User: How does this 72-residue minibinder sit on its target, the bacterial tRNA threonylcarbamoyladenosine biosynthesis protein TsaE?

Starting design: MKEKKEKNEKIFRFLVFKINLPLHKILVKIYNKVKKKYGDSEEGFEIIVFYYKIYKSILKFFKEILKKIYLN

Target: MKEIKTFTSCRPEETEEFAVELAKLFKPGDVVLLNGDLGSGKTFLVKAICKIWQNLDEPSSPTFTLINHYQGRVPVNHFDFYRLTCVAELDQLGWEEWINNISVTFIEWPRLIEEQLDSFYKLTIEMKGNCRYFTLLRSEKKQ

Co-folded model of the target and the binder:
């Protein structure tokens, strides 16, 4: 894993500033793993990015639906794997069809899928007080 | 209660695997066909938006039904 970028946000407006940078960086076909505790701002960040891309609907937590899709010029797939218990359930998703060259995919609670991905970003969000510390890593796995 | 947790888990699995996943696979196929024929044109985007709204309406309908059944 290679560190690409770090950012500190102590206000929602600062997180929105970071989202502008991320929206310029992420391209169709990219997979972004969101690592952080409950309440760390994973869904808020997805909302901020989708607002910049002007997706048709405001993102909401996909914990109950597993997958939310936000259509737009940059289509977005938004997964939350918190409730999955095993790889077999992950395979039933047909997740390979969701992770394709036409969408950017954000995955909250990615523990079951990370080892199956070849290329992805990993964004870790750490909360300390009112501030959030973002660390963006890039994976590049050889064959 | 243990029974309520088991019912909630069954509802979650039904919504995900019987409703959302099949509908999304259809939406992805429609998207790919539209992009192949229309590219990034405004006409193509309007078709995608039409099917996307249908997809969302169906999901919303089932979410509301499941909430009513199990929110007593």
């Amino acid at each position: 894993m290679k560190e690409i970028k770090t950012f500190t946000s102590c206000r929602p407006e600062e997180t929105e500033e970071f989202a502008v940078e991320l929206a310029k960086l992420f391209k169709p076909g990219d997979v972004v793993l969101l690592n952080g505790d409950l309440g760390s701002g994973k869904t808020f960040l997805v909302k901020a990015i989708c607002k910049i891309w002007q997706n048709l609907d405001e993102p909401s937590s996909p914990t109950f639906t597993l997958i939310n899709h936000y259509q737009g010029r940059v289509p977005v797939n938004h997964f939350d794997f918190y409730r999955l218990t095993c790889v077999a359930e992950l395979d039933q998703l047909g997740w390979e069809e969701w992770i394709n060259n036409i969408s950017v995919t954000f995955i909250e609670w990615p523990r079951l899928i990370e080892e199956q991905l070849d290329s992805f970003y990993k964004l870790t969000i750490e909360m300390k007080g009112n501030c959030r510390y973002f660390t963006l890593l890039r994976s590049e796995k050889k064959q | 209660m243990k029974e309520k947790k088991e019912k909630n888990e069954k509802i979650f699995r039904f919504l995900v695997f019987k409703i959302n996943l099949p509908l999304h696979k259809i939406l992805v196929k429609i998207y790919n066909k539209v992009k192949k024929k229309y590219g990034d044109s405004e006409e193509g985007f309007e078709i995608i938006v039409f099917y996307y709204k249908i997809y969302k309406s169906i999901l919303k309908f089932f979410k509301e039904i499941l909430k009513k059944i199990y929110l007593n």

Model: It lays two helices against TsaE. On the first, Phe12 and Val16 rest on target Phe64 and Leu66, Glu9 and Arg13 pair with target Arg83 and Glu89, and His24 meets target His69 and Trp98. On the second, Phe45 covers target Gly72 and Arg73, while Tyr52 lies against target Leu56, Asp57 and His69. These structures are predictions, and every binding outcome is inferred from them without any measurement.

User: What does E64D do in the first round?

Model: Predicted binding is stronger, so this becomes the working design. Neither acid at this second-helix position holds a steady target contact, and binder Lys56 stops leaning on target Asp57. The contacts don't explain the gain.

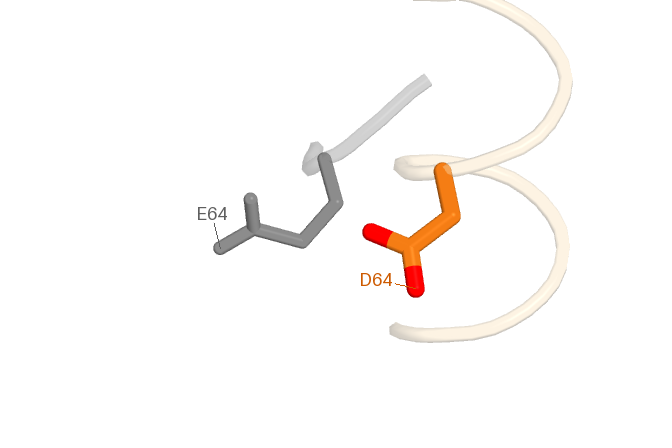
E64D, with the old side chain gray and the new one orange; target residues, otherwise blue, are too distant to appear. Only one of the repeated predictions is pictured each time, with dashes for its possible hydrogen bonds; a bond that most other predictions lack is treated as absent in the text.

User: What about Y52W?

Model: The modelled interface deteriorates, and binder Tyr52 stays. It hydrogen-bonds to target Asp57 and the His69 backbone, whereas the tryptophan variant cannot be placed reliably. A bulkier ring without the hydroxyl probably fits this polar site poorly.

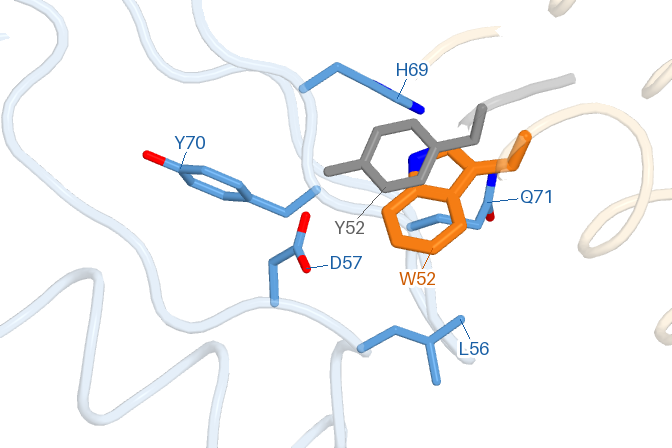
Y52W beside target Leu56, Asp57 and His69.

User: And V28R with F45A?

Model: That variant is predicted to bind far more weakly and is dropped. Binder Val28 touches target Ile102, and binder Phe45 covers target Gly72 and Arg73; with both replaced, no dependable arrangement emerges. Either the charge beside a hydrophobic residue or the missing ring could be responsible.

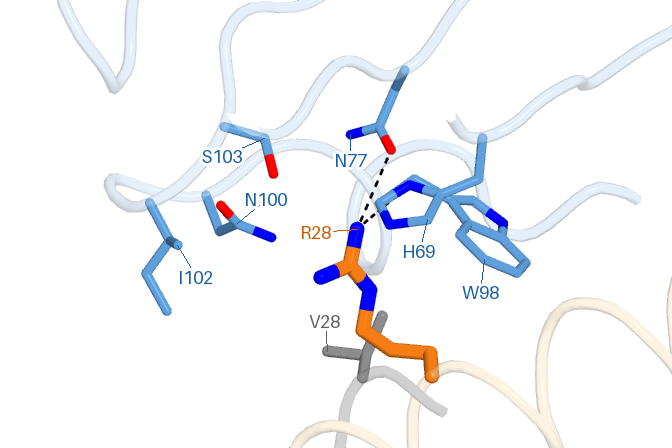
V28R near target Trp98, Asn100 and Ile102.

User: How does F45I fare alone?

Model: Predicted binding is much weaker, so binder Phe45 remains. The variant's placement is uncertain even though isoleucine is hydrophobic too, suggesting that the target's Gly72–Arg73 loop needs a broad, flat ring.

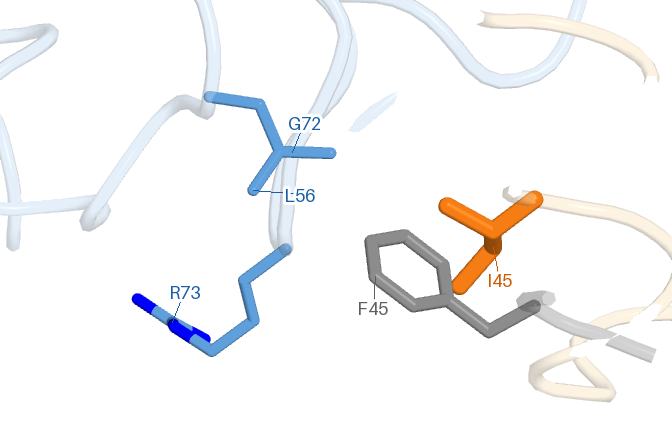
F45I beside target Leu56, Gly72 and Arg73.

User: What happens with Y52Q?

Model: The modelled interface deteriorates sharply, and the change is discarded. No convincing bound position is found. Glutamine can form hydrogen bonds, but probably cannot replace the tyrosine ring against target Leu56, His69 and Gln71.

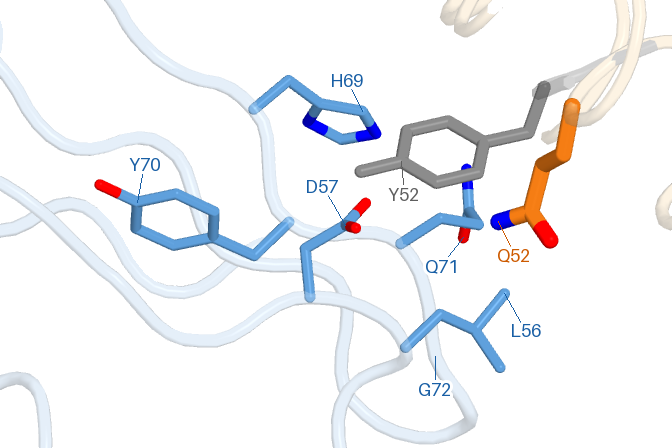
Y52Q laid onto the earlier design's pose, near target Leu56, Asp57, His69 and Gln71.

User: What comes of F12N with H24Y?

Model: This pair is predicted to bind more tightly, and both changes join the working design. Binder Tyr24 keeps histidine's contacts with target His69 and Trp98 and its hydrogen bond to Asn77, adding one to target Asn100. Binder Asn12 gives up phenylalanine's contacts with target Phe64 and Leu66. The binder shifts, trading its Glu9 salt bridge to target Arg83 for one from its Lys10 to target Glu89. Tyrosine's reach may help, but this round cannot separate the changes.

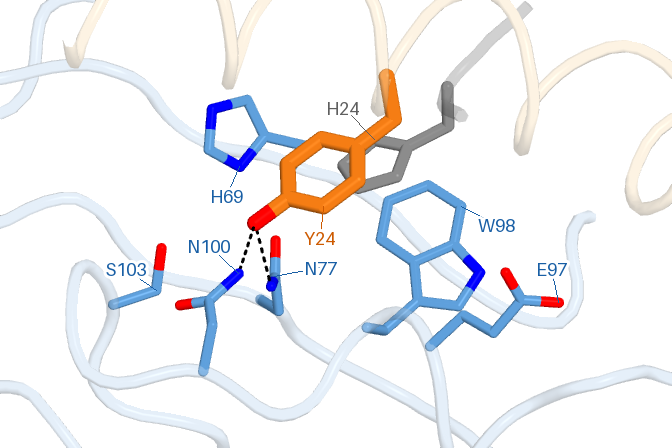
H24Y among target His69, Asn77, Trp98 and Asn100.

User: How about Y31D with Y52N?

Model: Predicted binding is far weaker, and neither is kept. The binder loses the Tyr31 ring that rests on target Pro75 and Ile102, along with the Tyr52 ring, and has no reliable placement. Earlier rounds make position 52 a plausible cause, leaving position 31's share unknown.

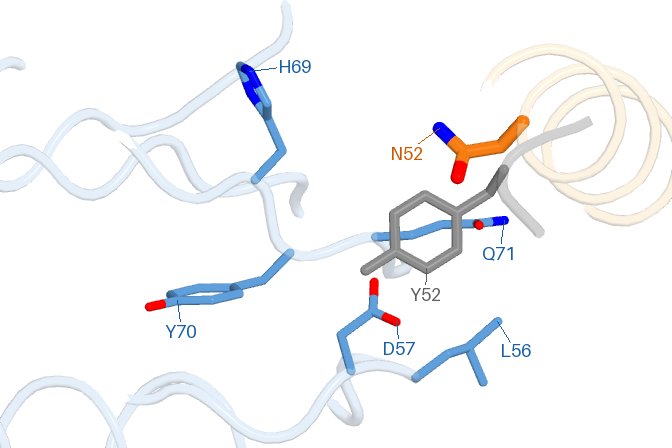
Y52N near target Leu56, Asp57 and His69.

User: What does K63E do?

Model: The modelled interface improves greatly, and the change carries forward. On the binder's second helix, Lys63 only grazes target Thr65, and Glu63 has no lasting contact. Farther away, binder Glu9 regains target Arg83, binder Asn12 hydrogen-bonds to the target's Phe64 backbone, and binder Lys10 loses its salt bridge. Binder Lys5 replaces Arg13 as the like charge near target Arg83. Reversing the charge may favor this seating indirectly, but no local contact explains the gain.

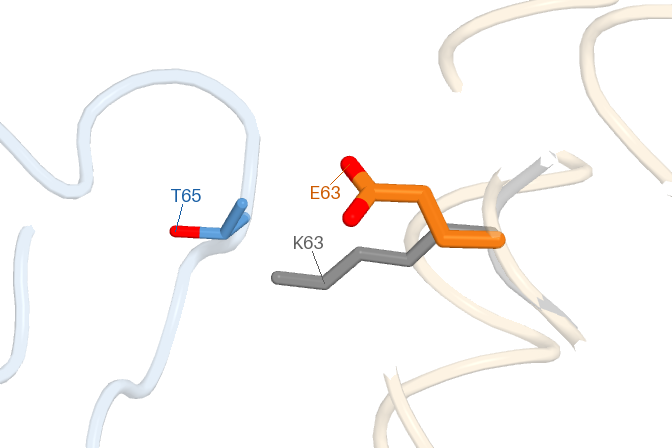
K63E near target Thr65.

User: And F17V with L21K?

Model: The pair is predicted to bind more weakly and is set aside. Binder Phe17 lies on target Leu93 and Gly94, while valine meets target Leu66, Leu93 and Trp98. Binder Lys21 touches target Glu97 and Trp98, as leucine does. The binder's Glu9 salt bridge and Asn12 hydrogen bond disappear, though its Lys10 bridge returns. Reduced hydrophobic bulk may matter, but neither change is isolated.

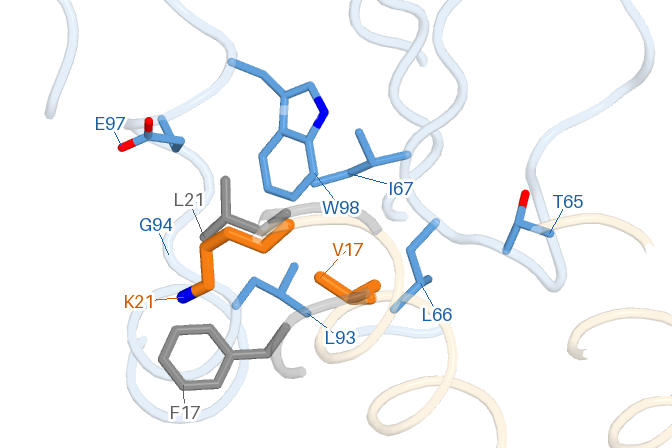
F17V and L21K near target Leu66, Leu93, Gly94, Glu97 and Trp98.

User: What follows from Y55F?

Model: Predicted binding is weaker, so binder Tyr55 stays. Phenylalanine loses the contact with target His69, and binder Asn20 loses its hydrogen bond to the target's Ile67 backbone, although binder Tyr24 gains one to target Ser103. The hydroxyl may help position the ring.

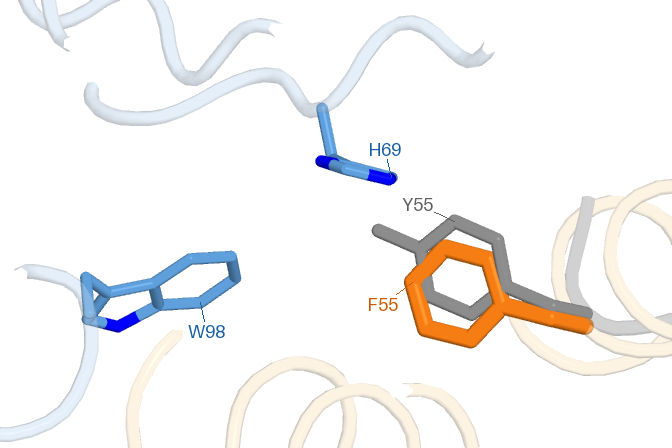
Y55F near target His69 and Trp98.

User: How does Y24Q turn out?

Model: The modelled interface deteriorates severely, leaving the working design as it is. Binder Tyr24 combines ring contact on target His69 and Trp98 with hydrogen bonds to target Asn77 and Asn100. Glutamine yields no trustworthy pose, suggesting that polarity alone is insufficient.

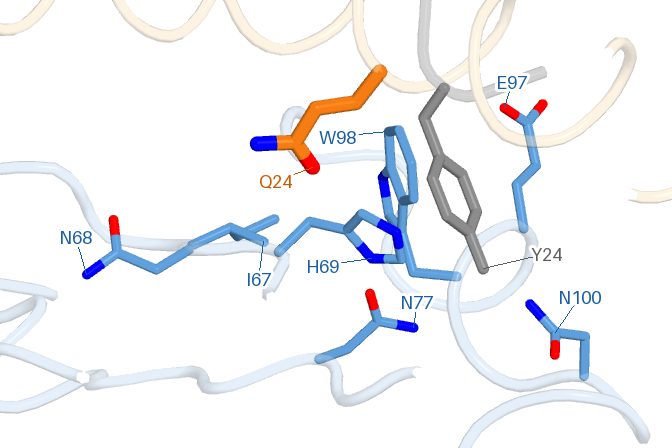
Y24Q among target His69, Asn77, Trp98 and Asn100.

User: What about R13K?

Model: Predicted binding is essentially unchanged, and binder Arg13 is retained. Lysine preserves the salt bridge to target Glu89 and the contact with target Leu93, so either long, positive side chain seems to serve.

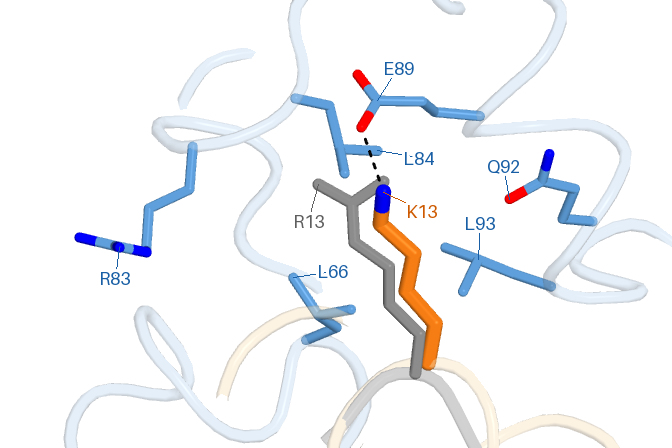
R13K beside target Glu89 and Leu93.

User: And Y24H?

Model: With histidine restored, the design is predicted to bind more weakly, so tyrosine stays. Histidine still touches target His69 and Trp98 but lacks the hydrogen bonds to target Asn77 and Asn100, and binder Asn20 loses its backbone partner. This isolates tyrosine's advantage in the working design: a ring apparently secures the position, and the hydroxyl adds to it.

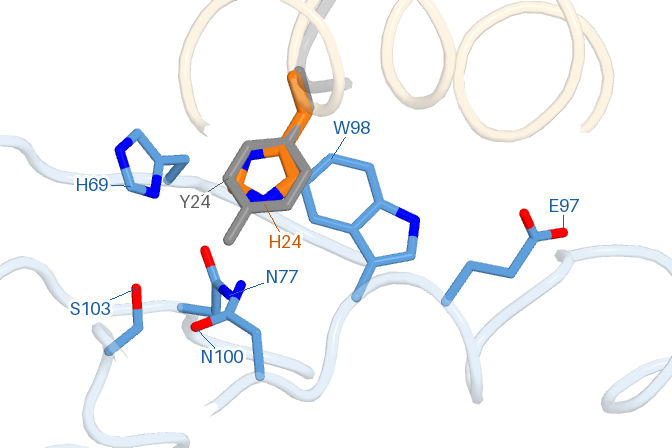
Y24H among target His69, Asn77, Trp98 and Asn100.

User: What happens with R13T and F17Y?

Model: The modelled interface deteriorates, and both are dropped. Binder Thr13 touches target Gln92 and Leu93 but cannot form arginine's salt bridge to target Glu89. Binder Tyr17 keeps phenylalanine's contacts with target Leu93 and Gly94. The lost charge is the likelier cause, though the added hydroxyl could contribute.

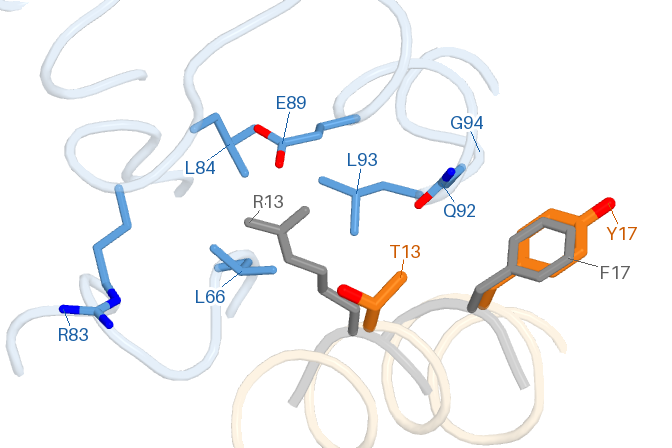
R13T and F17Y near target Glu89, Gln92, Leu93 and Gly94.

User: How does N20Q fare?

Model: It is predicted to bind more weakly, so binder Asn20 remains. Both amides hydrogen-bond to the target's Ile67 backbone and touch its Trp98. However, binder Arg13, Tyr52 and Tyr55 lose packing against target Glu89, Tyr70 and His69, respectively, while binder Lys56 gains a salt bridge to target Asp57. The extra methylene may nudge both helices out of place.

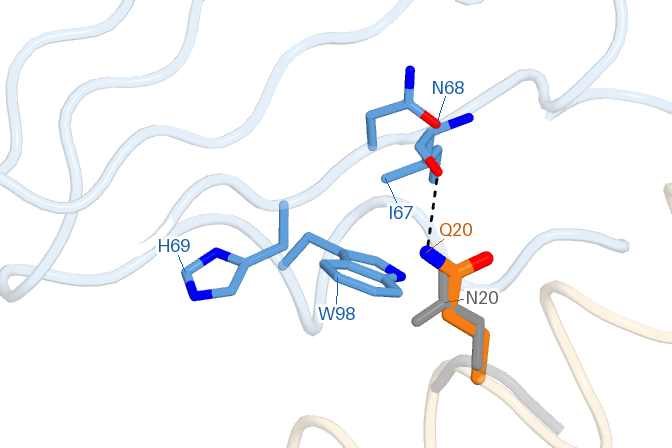
N20Q beside target Ile67, His69 and Trp98.

User: What does R13W do?

Model: Predicted binding is weaker, and arginine stays. Tryptophan spreads over target Leu66, Leu84, Glu89, Gln92 and Leu93, but forfeits the Glu89 salt bridge. Binder Glu9 also loses target Arg83, and binder Val16 loses target Leu66. Broader contact apparently fails to offset those losses.

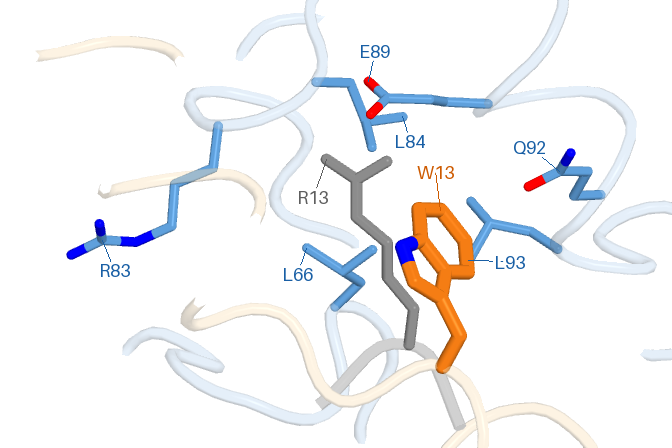
R13W among target Leu66, Leu84, Glu89, Gln92 and Leu93.

User: Which design comes out best overall?

Model: The one carrying F12N, H24Y, K63E and E64D, which is predicted to bind far more tightly than the start, with a confidently modelled interface.

Final design: MKEKKEKNEKINRFLVFKINLPLYKILVKIYNKVKKKYGDSEEGFEIIVFYYKIYKSILKFFEDILKKIYLN

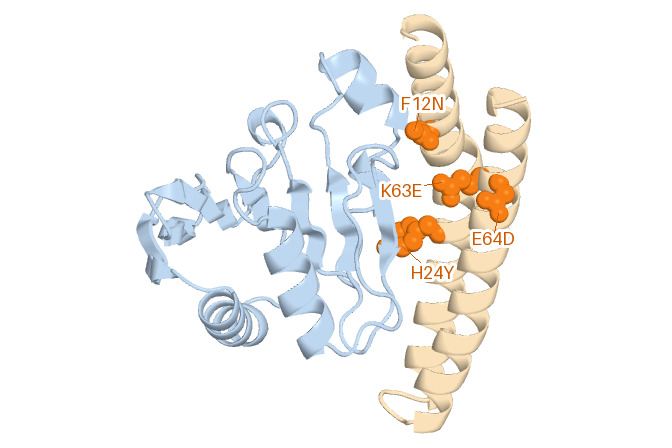
The whole final complex, with the target pale blue, the binder pale orange and the changed side chains as orange spheres.

User: What does this target want from a binder?

Model: The predictions favor aromatic anchors at binder positions 24, 45 and 52. Tyrosine suits 24 and 52, pairing ring contact around target His69 with hydrogen bonds, and phenylalanine suits 45, over the target's Gly72–Arg73 loop. They also favor tyrosine at binder position 55, the short amide of asparagine at 20, and arginine or lysine at 13, facing target Glu89. Hydrophobic side chains at binder positions 17, 21, 28 and 31 look useful, though that evidence comes from paired changes. Glutamate at 63 and aspartate at 64 are favored without steady target contacts.

The predictions argue against replacing the anchor rings with amides or aliphatic side chains, enlarging binder position 52, lengthening 20, or trading the positive charge at 13 for bulk.